The target is A1AO H+ ATPase subunit F from Thermoplasmatales: MNNICVIGERELITGFKLIGIGDAFEFKDKNDVLRIFNAKKYKYIFLSQSTERYFNENELNILKSSIDPLVIFVPMPGISEEESVFELAKRILGIDIGD

The starting binder is a nanobody, numbered sequentially along its chain: QVQLVESGGGLVQAGGSLRLSCAASGRTSSIYEVGWFRQAPGKERDIVAAIKWAGGGTYYADSVKGRFTISRDNAKNTVYLQMNSLKPEDTAVYYCNALVWNRARGRYENSWGQGTQVTVSS

Every structure and every change in binding here is a computed prediction, not a measurement.

The first candidate carries p.Tyr59Phe in the binder's CDR2, and my read of the prediction is a probable loss in affinity. Tyr59 rests against the target's Tyr54, whereas the mutant cannot be placed with confidence. Only a hydroxyl is removed, so that polar tip may matter, although no hydrogen bond explains why. The starting design remains the template, the best design so far.

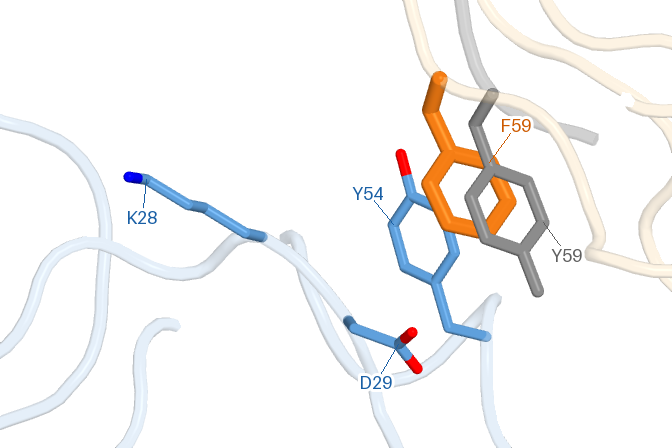
p.Tyr59Phe near the target's Lys28, Asp29 and Tyr54, with the old side chain gray, the new one orange and target residues blue. Dashes in these pictures mark polar contacts in a single prediction; the text counts only contacts that most of the models share.

With p.Asn97Phe and p.Arg107Val in CDR3, the binder is predicted to associate far less readily than the template. Asn97 hydrogen-bonds to the target's Arg53, while Arg107 only grazes the target's Gln49 and Pro75. Phenylalanine's side chain cannot make such a bond, which is a plausible cause, but no reliable complex emerges and the two mutations cannot be separated. Both are dropped.

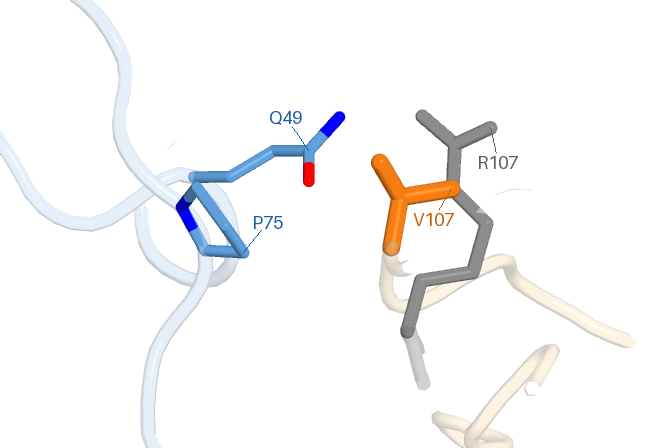
p.Arg107Val beside the target's Gln49 and Pro75.

The CDR3 mutation p.Leu99Phe appears to improve predicted binding. Leucine touches the target's Ser50 and Arg53; phenylalanine keeps both and also reaches Gln49 and Met76. A broad, flat ring suits methionine and the face of an arginine, and probably fills this space better. Although the binder's Asn97 loses its backbone hydrogen bond to Arg53, this candidate becomes the template.

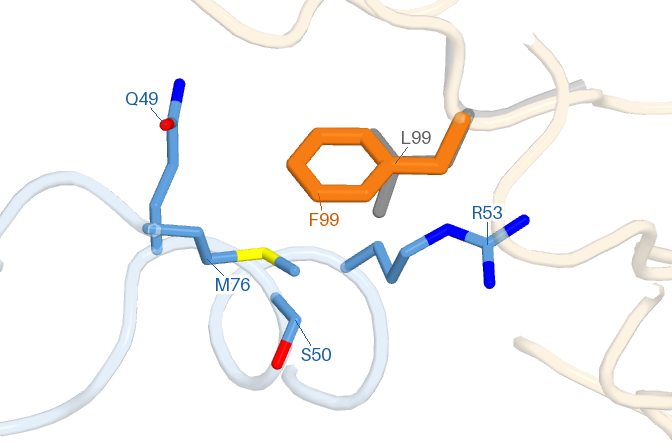
p.Leu99Phe among the target's Gln49, Ser50, Arg53 and Met76.

For p.Arg103Tyr, also in CDR3, the prediction is probably no real difference in affinity. Arginine has no lasting contact in this template, and tyrosine merely brushes the target's Ile79. Little is lost or gained, and the template stays.

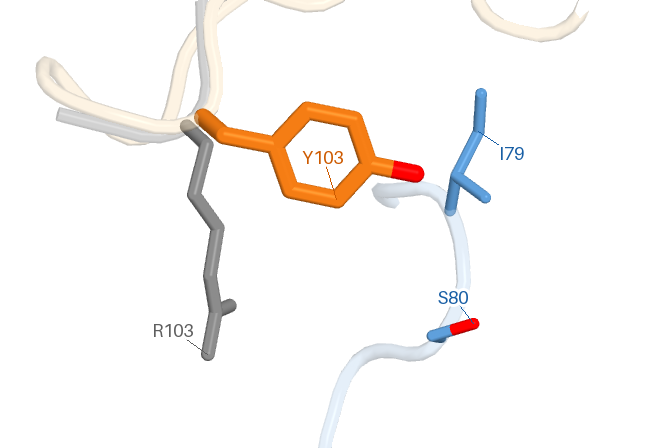
p.Arg103Tyr near the target's Ile79 and Ser80.

A candidate combining p.Ser30Asp, p.Tyr32Gly, p.Ala50Phe and p.Phe99Arg, across all three CDRs, is expected to associate much less readily. It loses the rings at binder positions 32 and 99, both of which meet the target's Met76, and adds charge or bulk where Ser30 and Ala50 skim the target's Ile79 and Tyr54. With no dependable structure, no single mutation can be blamed, and none is kept.

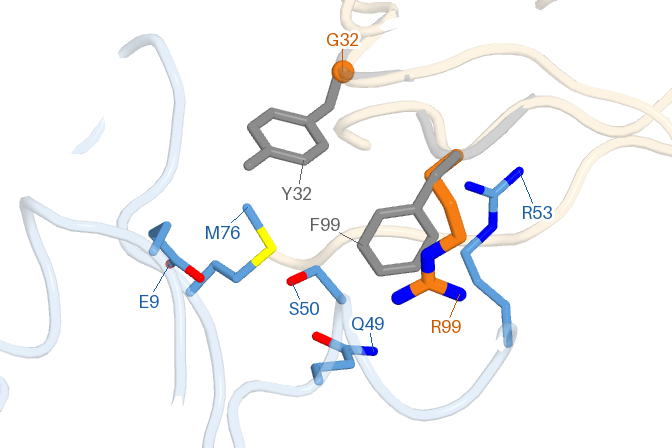
p.Phe99Arg and p.Tyr32Gly laid onto the template's pose, with the target's Glu9, Gln49, Ser50, Arg53 and Met76.

In CDR3, p.Tyr108Trp appears to strengthen modelled binding. Tyrosine lies against the target's Met76. Tryptophan keeps that contact, adds Ile79 and hydrogen-bonds to the backbone at Met76 and Pro77. Its larger ring system and NH donor seem well matched to a target loop offering both greasy side chains and exposed backbone. This is the new template.

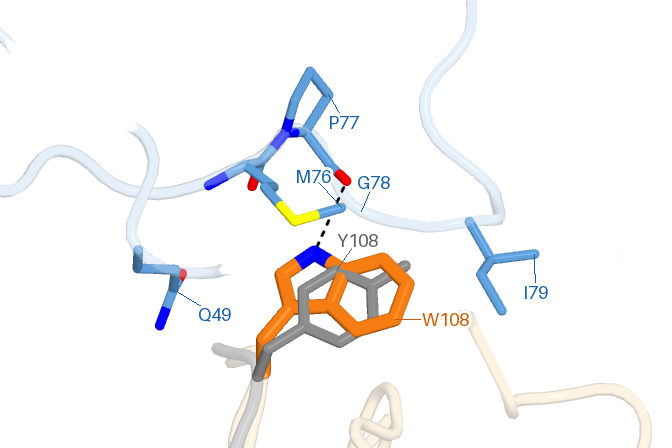
p.Tyr108Trp with the target's Gln49, Met76, Pro77, Gly78 and Ile79.

My read on p.Arg103Tyr together with p.Arg107Ile is a probable gain in predicted affinity. Arg103 only grazes the target's Ser80, whereas Tyr103 settles against the hydrophobic Ile79. Position 107 makes no lasting contact either way. Elsewhere, the binder's Asn110 gains a hydrogen bond to the target's Arg53, and its Glu44 no longer crowds the like-charged target Glu57. Tyr103 alone was neutral earlier, so the gain could reflect Ile107 or the presence of Trp108. Both mutations are carried forward.

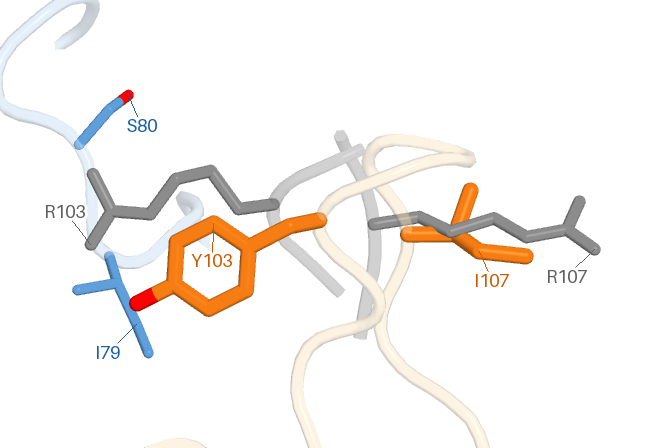
p.Arg103Tyr and p.Arg107Ile, with the target's Ile79 and Ser80.

The CDR1 pair p.Glu33Leu and p.Gly35Arg gives a binder predicted to associate far less readily. Glu33 forms a salt bridge with the target's Arg53 and a hydrogen bond to its Tyr54. Leucine can do neither, and arginine at 35 would put a bulky positive group near Arg53. Either could explain why no convincing complex forms, and the pair is discarded.

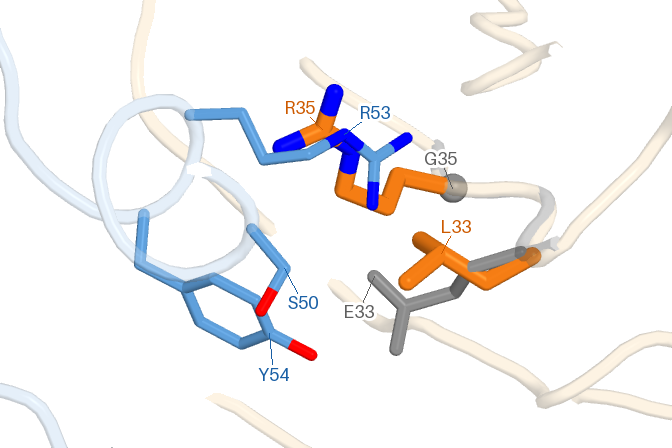
p.Glu33Leu and p.Gly35Arg laid onto the template's pose, with the target's Ser50, Arg53 and Tyr54.

Together, p.Ser30Thr and p.Glu33Asp appear to impair computed binding severely. Ser30 makes only glancing contact with the target's Ile79, so suspicion falls on position 33. Aspartate keeps the charge but is one carbon shorter, perhaps too short to reach the target's Arg53 and Tyr54 together. The binder's placement is uncertain, however, and threonine may contribute. Neither is kept.

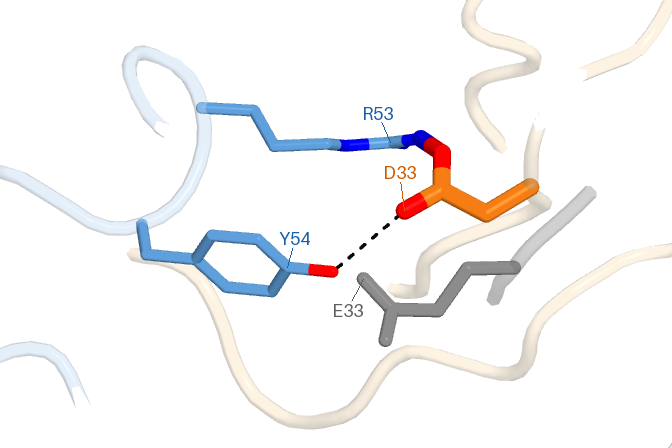
p.Glu33Asp beside the target's Arg53 and Tyr54.

On p.Phe99Arg alone, the prediction reads as a large loss in affinity. The ring nestled among the target's Gln49, Ser50, Arg53 and Met76 gives way to a flexible, positive side chain, and no trustworthy complex results. Lost packing and repulsion from Arg53 are likely reasons. Phe99 stays.

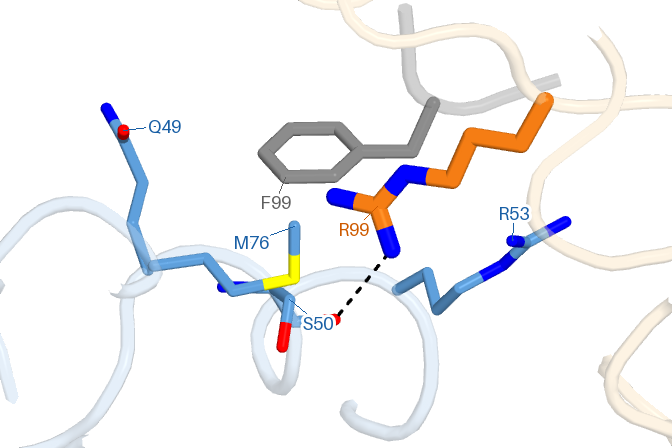
p.Phe99Arg among the target's Gln49, Ser50, Arg53 and Met76.

With p.Glu33Trp and p.Ala50Tyr, the modelled binder associates much less readily than the template. Glu33's polar links to the target's Arg53 and Tyr54 are given up, and Ala50 sits at the edge of those same residues. Two large rings may crowd that spot, though there is no reliable structure to check. Both are dropped.

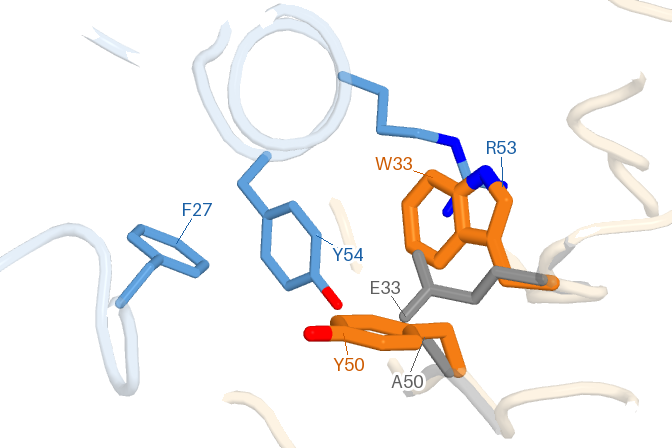
p.Glu33Trp and p.Ala50Tyr laid onto the template's pose, with the target's Phe27, Arg53 and Tyr54.

The combination of p.Ala50Met and p.Trp101Val appears to weaken predicted binding sharply. In CDR3, Trp101 covers the target's Gly78 and Ile79, which valine is probably too small to span. Methionine meanwhile adds bulk near the target's Arg53 and Tyr54. The binder finds no clear position, the blame cannot be divided, and the template stands.

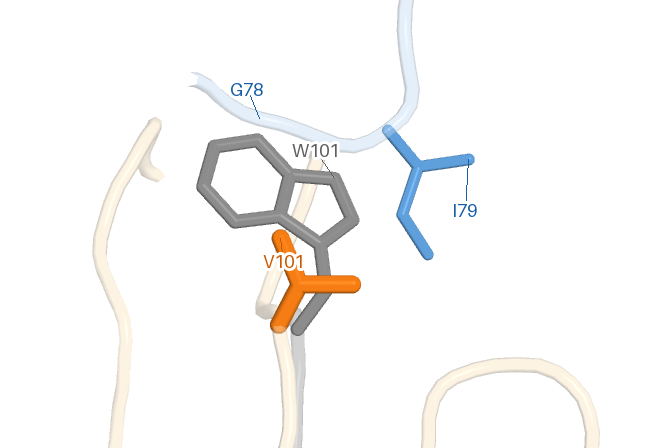
p.Trp101Val laid onto the template's pose, with the target's Gly78 and Ile79.

For p.Val34Ile, p.Phe99Leu, p.Tyr103Arg and p.Trp108Tyr, my read is a steep fall in predicted affinity. Val34 hardly meets the target's Arg53, while the other mutations restore starting residues, removing rings that contact the target's Met76 and Ile79. The complex is no longer well defined, consistent with those rings mattering as a group. None of these mutations is kept.

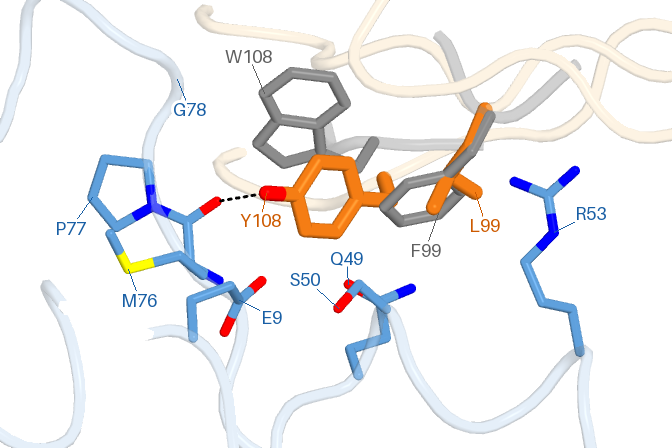
p.Trp108Tyr and p.Phe99Leu, with target residues including Gln49, Ser50, Arg53, Met76 and Pro77.

The CDR2 variant p.Ala50Gly is expected to associate less readily. Alanine lightly touches the target's Arg53 and Tyr54, and glycine loses that touch. The binder's Glu33 also loses its packing against Tyr54, and its Asp46 loses a hydrogen bond to the target's Asn56. The methyl group may support its neighbours or stiffen the backbone. Ala50 stays.

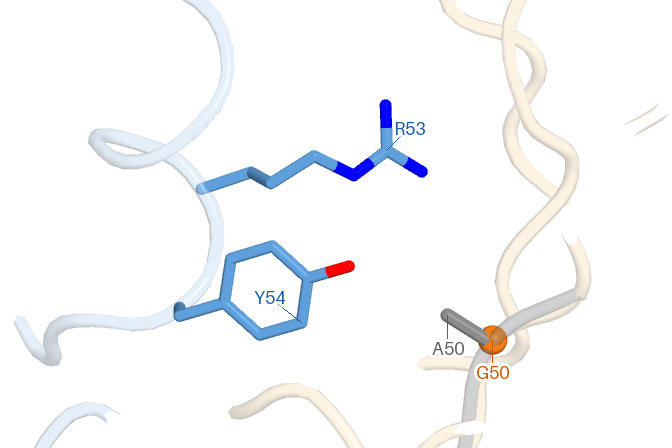
p.Ala50Gly near the target's Arg53 and Tyr54.

By itself, p.Trp108Val appears to impair modelled binding greatly. Tryptophan contacts the target's Gln49, Met76 and Ile79 and hydrogen-bonds to the Pro77 backbone. Valine has neither the reach nor a side-chain donor, which may be why it yields no credible complex. Trp108 is retained.

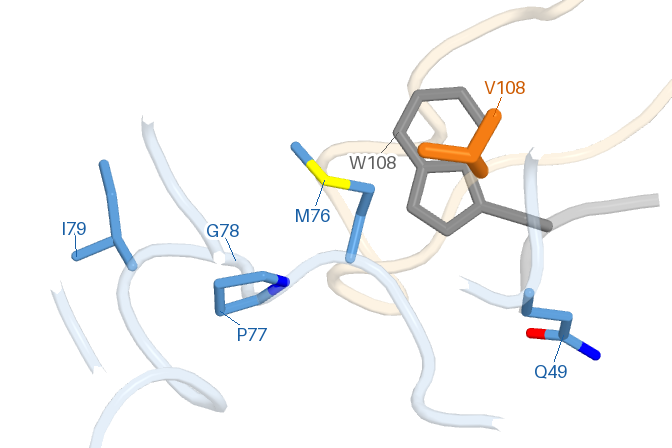
p.Trp108Val with the target's Gln49, Met76, Pro77, Gly78 and Ile79.

My read on p.Tyr32Lys with p.Phe99Leu is a large predicted loss in affinity. Lys32 gains a salt bridge to the target's Glu9 but leaves Met76, and Leu99 keeps the target's Ser50 and Arg53 while losing Gln49 and Met76. The new charge pair evidently does not compensate, perhaps because both rings are withdrawn from the methionine. The pair is dropped.

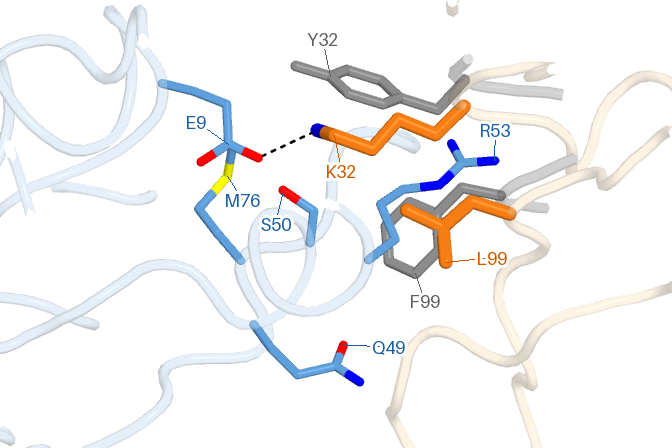
p.Phe99Leu and p.Tyr32Lys, with the target's Glu9, Gln49, Ser50, Arg53 and Met76.

The p.Phe99Ile variant is predicted to associate less readily than the template. Isoleucine still meets the target's Ser50, Arg53 and Met76 but misses Gln49, and the binder's Glu44 loses its hold on the target's Asn56 and Asn58. Hydrophobicity alone seems insufficient here without the ring's shape. Phe99 remains.

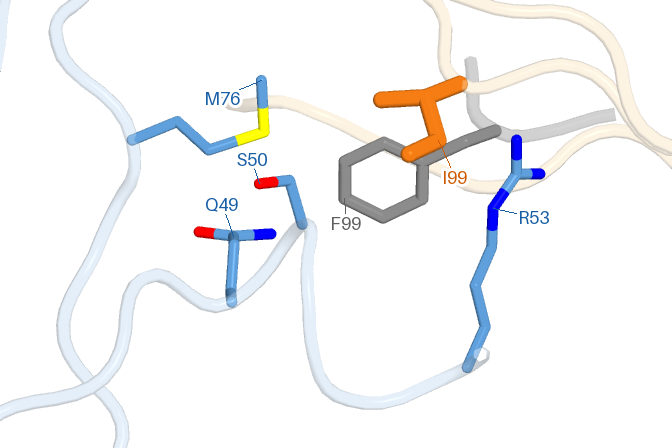
p.Phe99Ile among the target's Gln49, Ser50, Arg53 and Met76.

In CDR1 and CDR2, p.Thr28Ile, p.Tyr32Phe, p.Trp53Met and p.Ala54Val together appear to improve predicted binding. Tyr32 touches the target's Ser50 and Met76; Phe32 keeps Met76 and meets Val85, Ala89, Ile92 and Leu93 on a target helix. The binder's Val54 reaches Phe86, Ala89 and Lys90 on that helix, where alanine had no lasting contact. Binder positions 28 and 53 stay uninvolved, while its Arg27 gains a salt bridge to the target's Glu81. Burying the helix's largely nonpolar face is a reasonable explanation, though no mutation is isolated. All four enter the template.

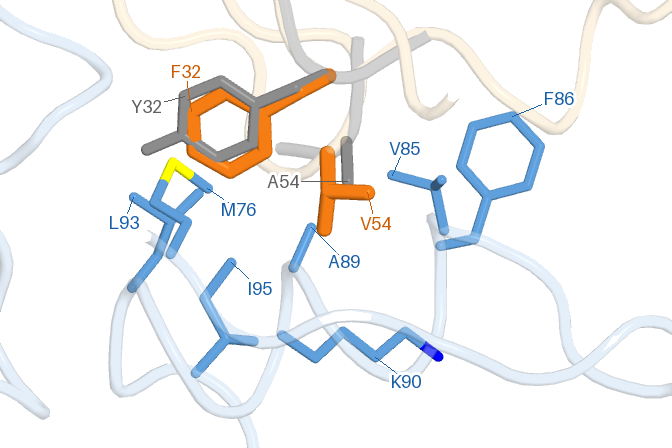
p.Tyr32Phe and p.Ala54Val, with the old binder laid onto the new pose and target residues including Met76, Val85, Phe86, Ala89, Lys90 and Leu93.

For p.Val54Glu with p.Phe99Trp, the prediction points to a heavy loss in affinity. Glu54 gives up valine's contacts with the target's Phe86, Ala89 and Lys90, and Trp99 keeps the target's Gln49, Ser50 and Arg53 but loses Met76. The binder's Phe32 also slips from the target's Ala89 and Ile92. A charge on the nonpolar face, an oversized ring, or both may be responsible. Neither is kept.

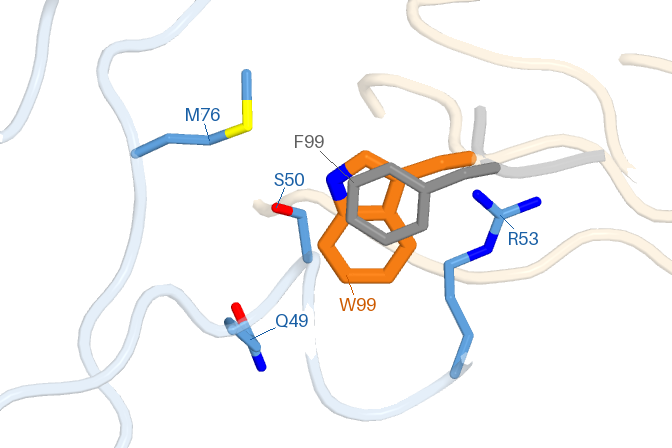
p.Phe99Trp among the target's Gln49, Ser50, Arg53 and Met76.

The best design therefore carries p.Thr28Ile, p.Tyr32Phe, p.Trp53Met, p.Ala54Val, p.Leu99Phe, p.Arg103Tyr, p.Arg107Ile and p.Tyr108Trp. Its interface is confidently modelled, and it is predicted to bind far better than the start.

Its sequence is: QVQLVESGGGLVQAGGSLRLSCAASGRISSIFEVGWFRQAPGKERDIVAAIKMVGGGTYYADSVKGRFTISRDNAKNTVYLQMNSLKPEDTAVYYCNAFVWNYARGIWENSWGQGTQVTVSS

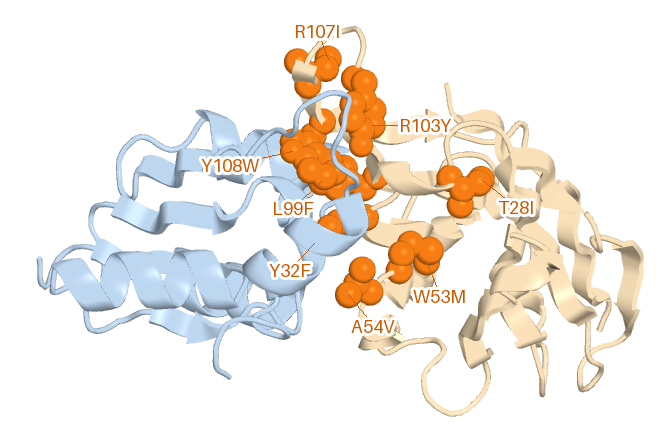
The final complex, with the target pale blue, the binder pale orange and side chains that differ from the start as orange spheres.

Against this target, the predictions favor a polar anchor beside broad aromatic packing. The target's Arg53 and Tyr54 are best met by glutamate at binder position 33, supported by Asn97 and Asn110 at Arg53 and by Tyr59 and a small Ala50 near Tyr54. The target's loop from Met76 to Ile79 favors rings: Phe99, Trp108 with its backbone hydrogen bond, Trp101 and Tyr103. The target helix from Val85 to Leu93 appears to suit nonpolar Phe32 and Val54. Single mutations support Phe99, Trp108, Tyr59 and Ala50 most directly; the rest is inferred from contacts and combinations.

The predictions disfavor arginine or aliphatic residues at binder position 99, a smaller side chain at 108, glycine at 50 and loss of the hydroxyl at 59. More tentatively, they argue against replacing Glu33 even with aspartate, adding bulk at 50, shrinking Trp101, or placing charge at 32 or 54.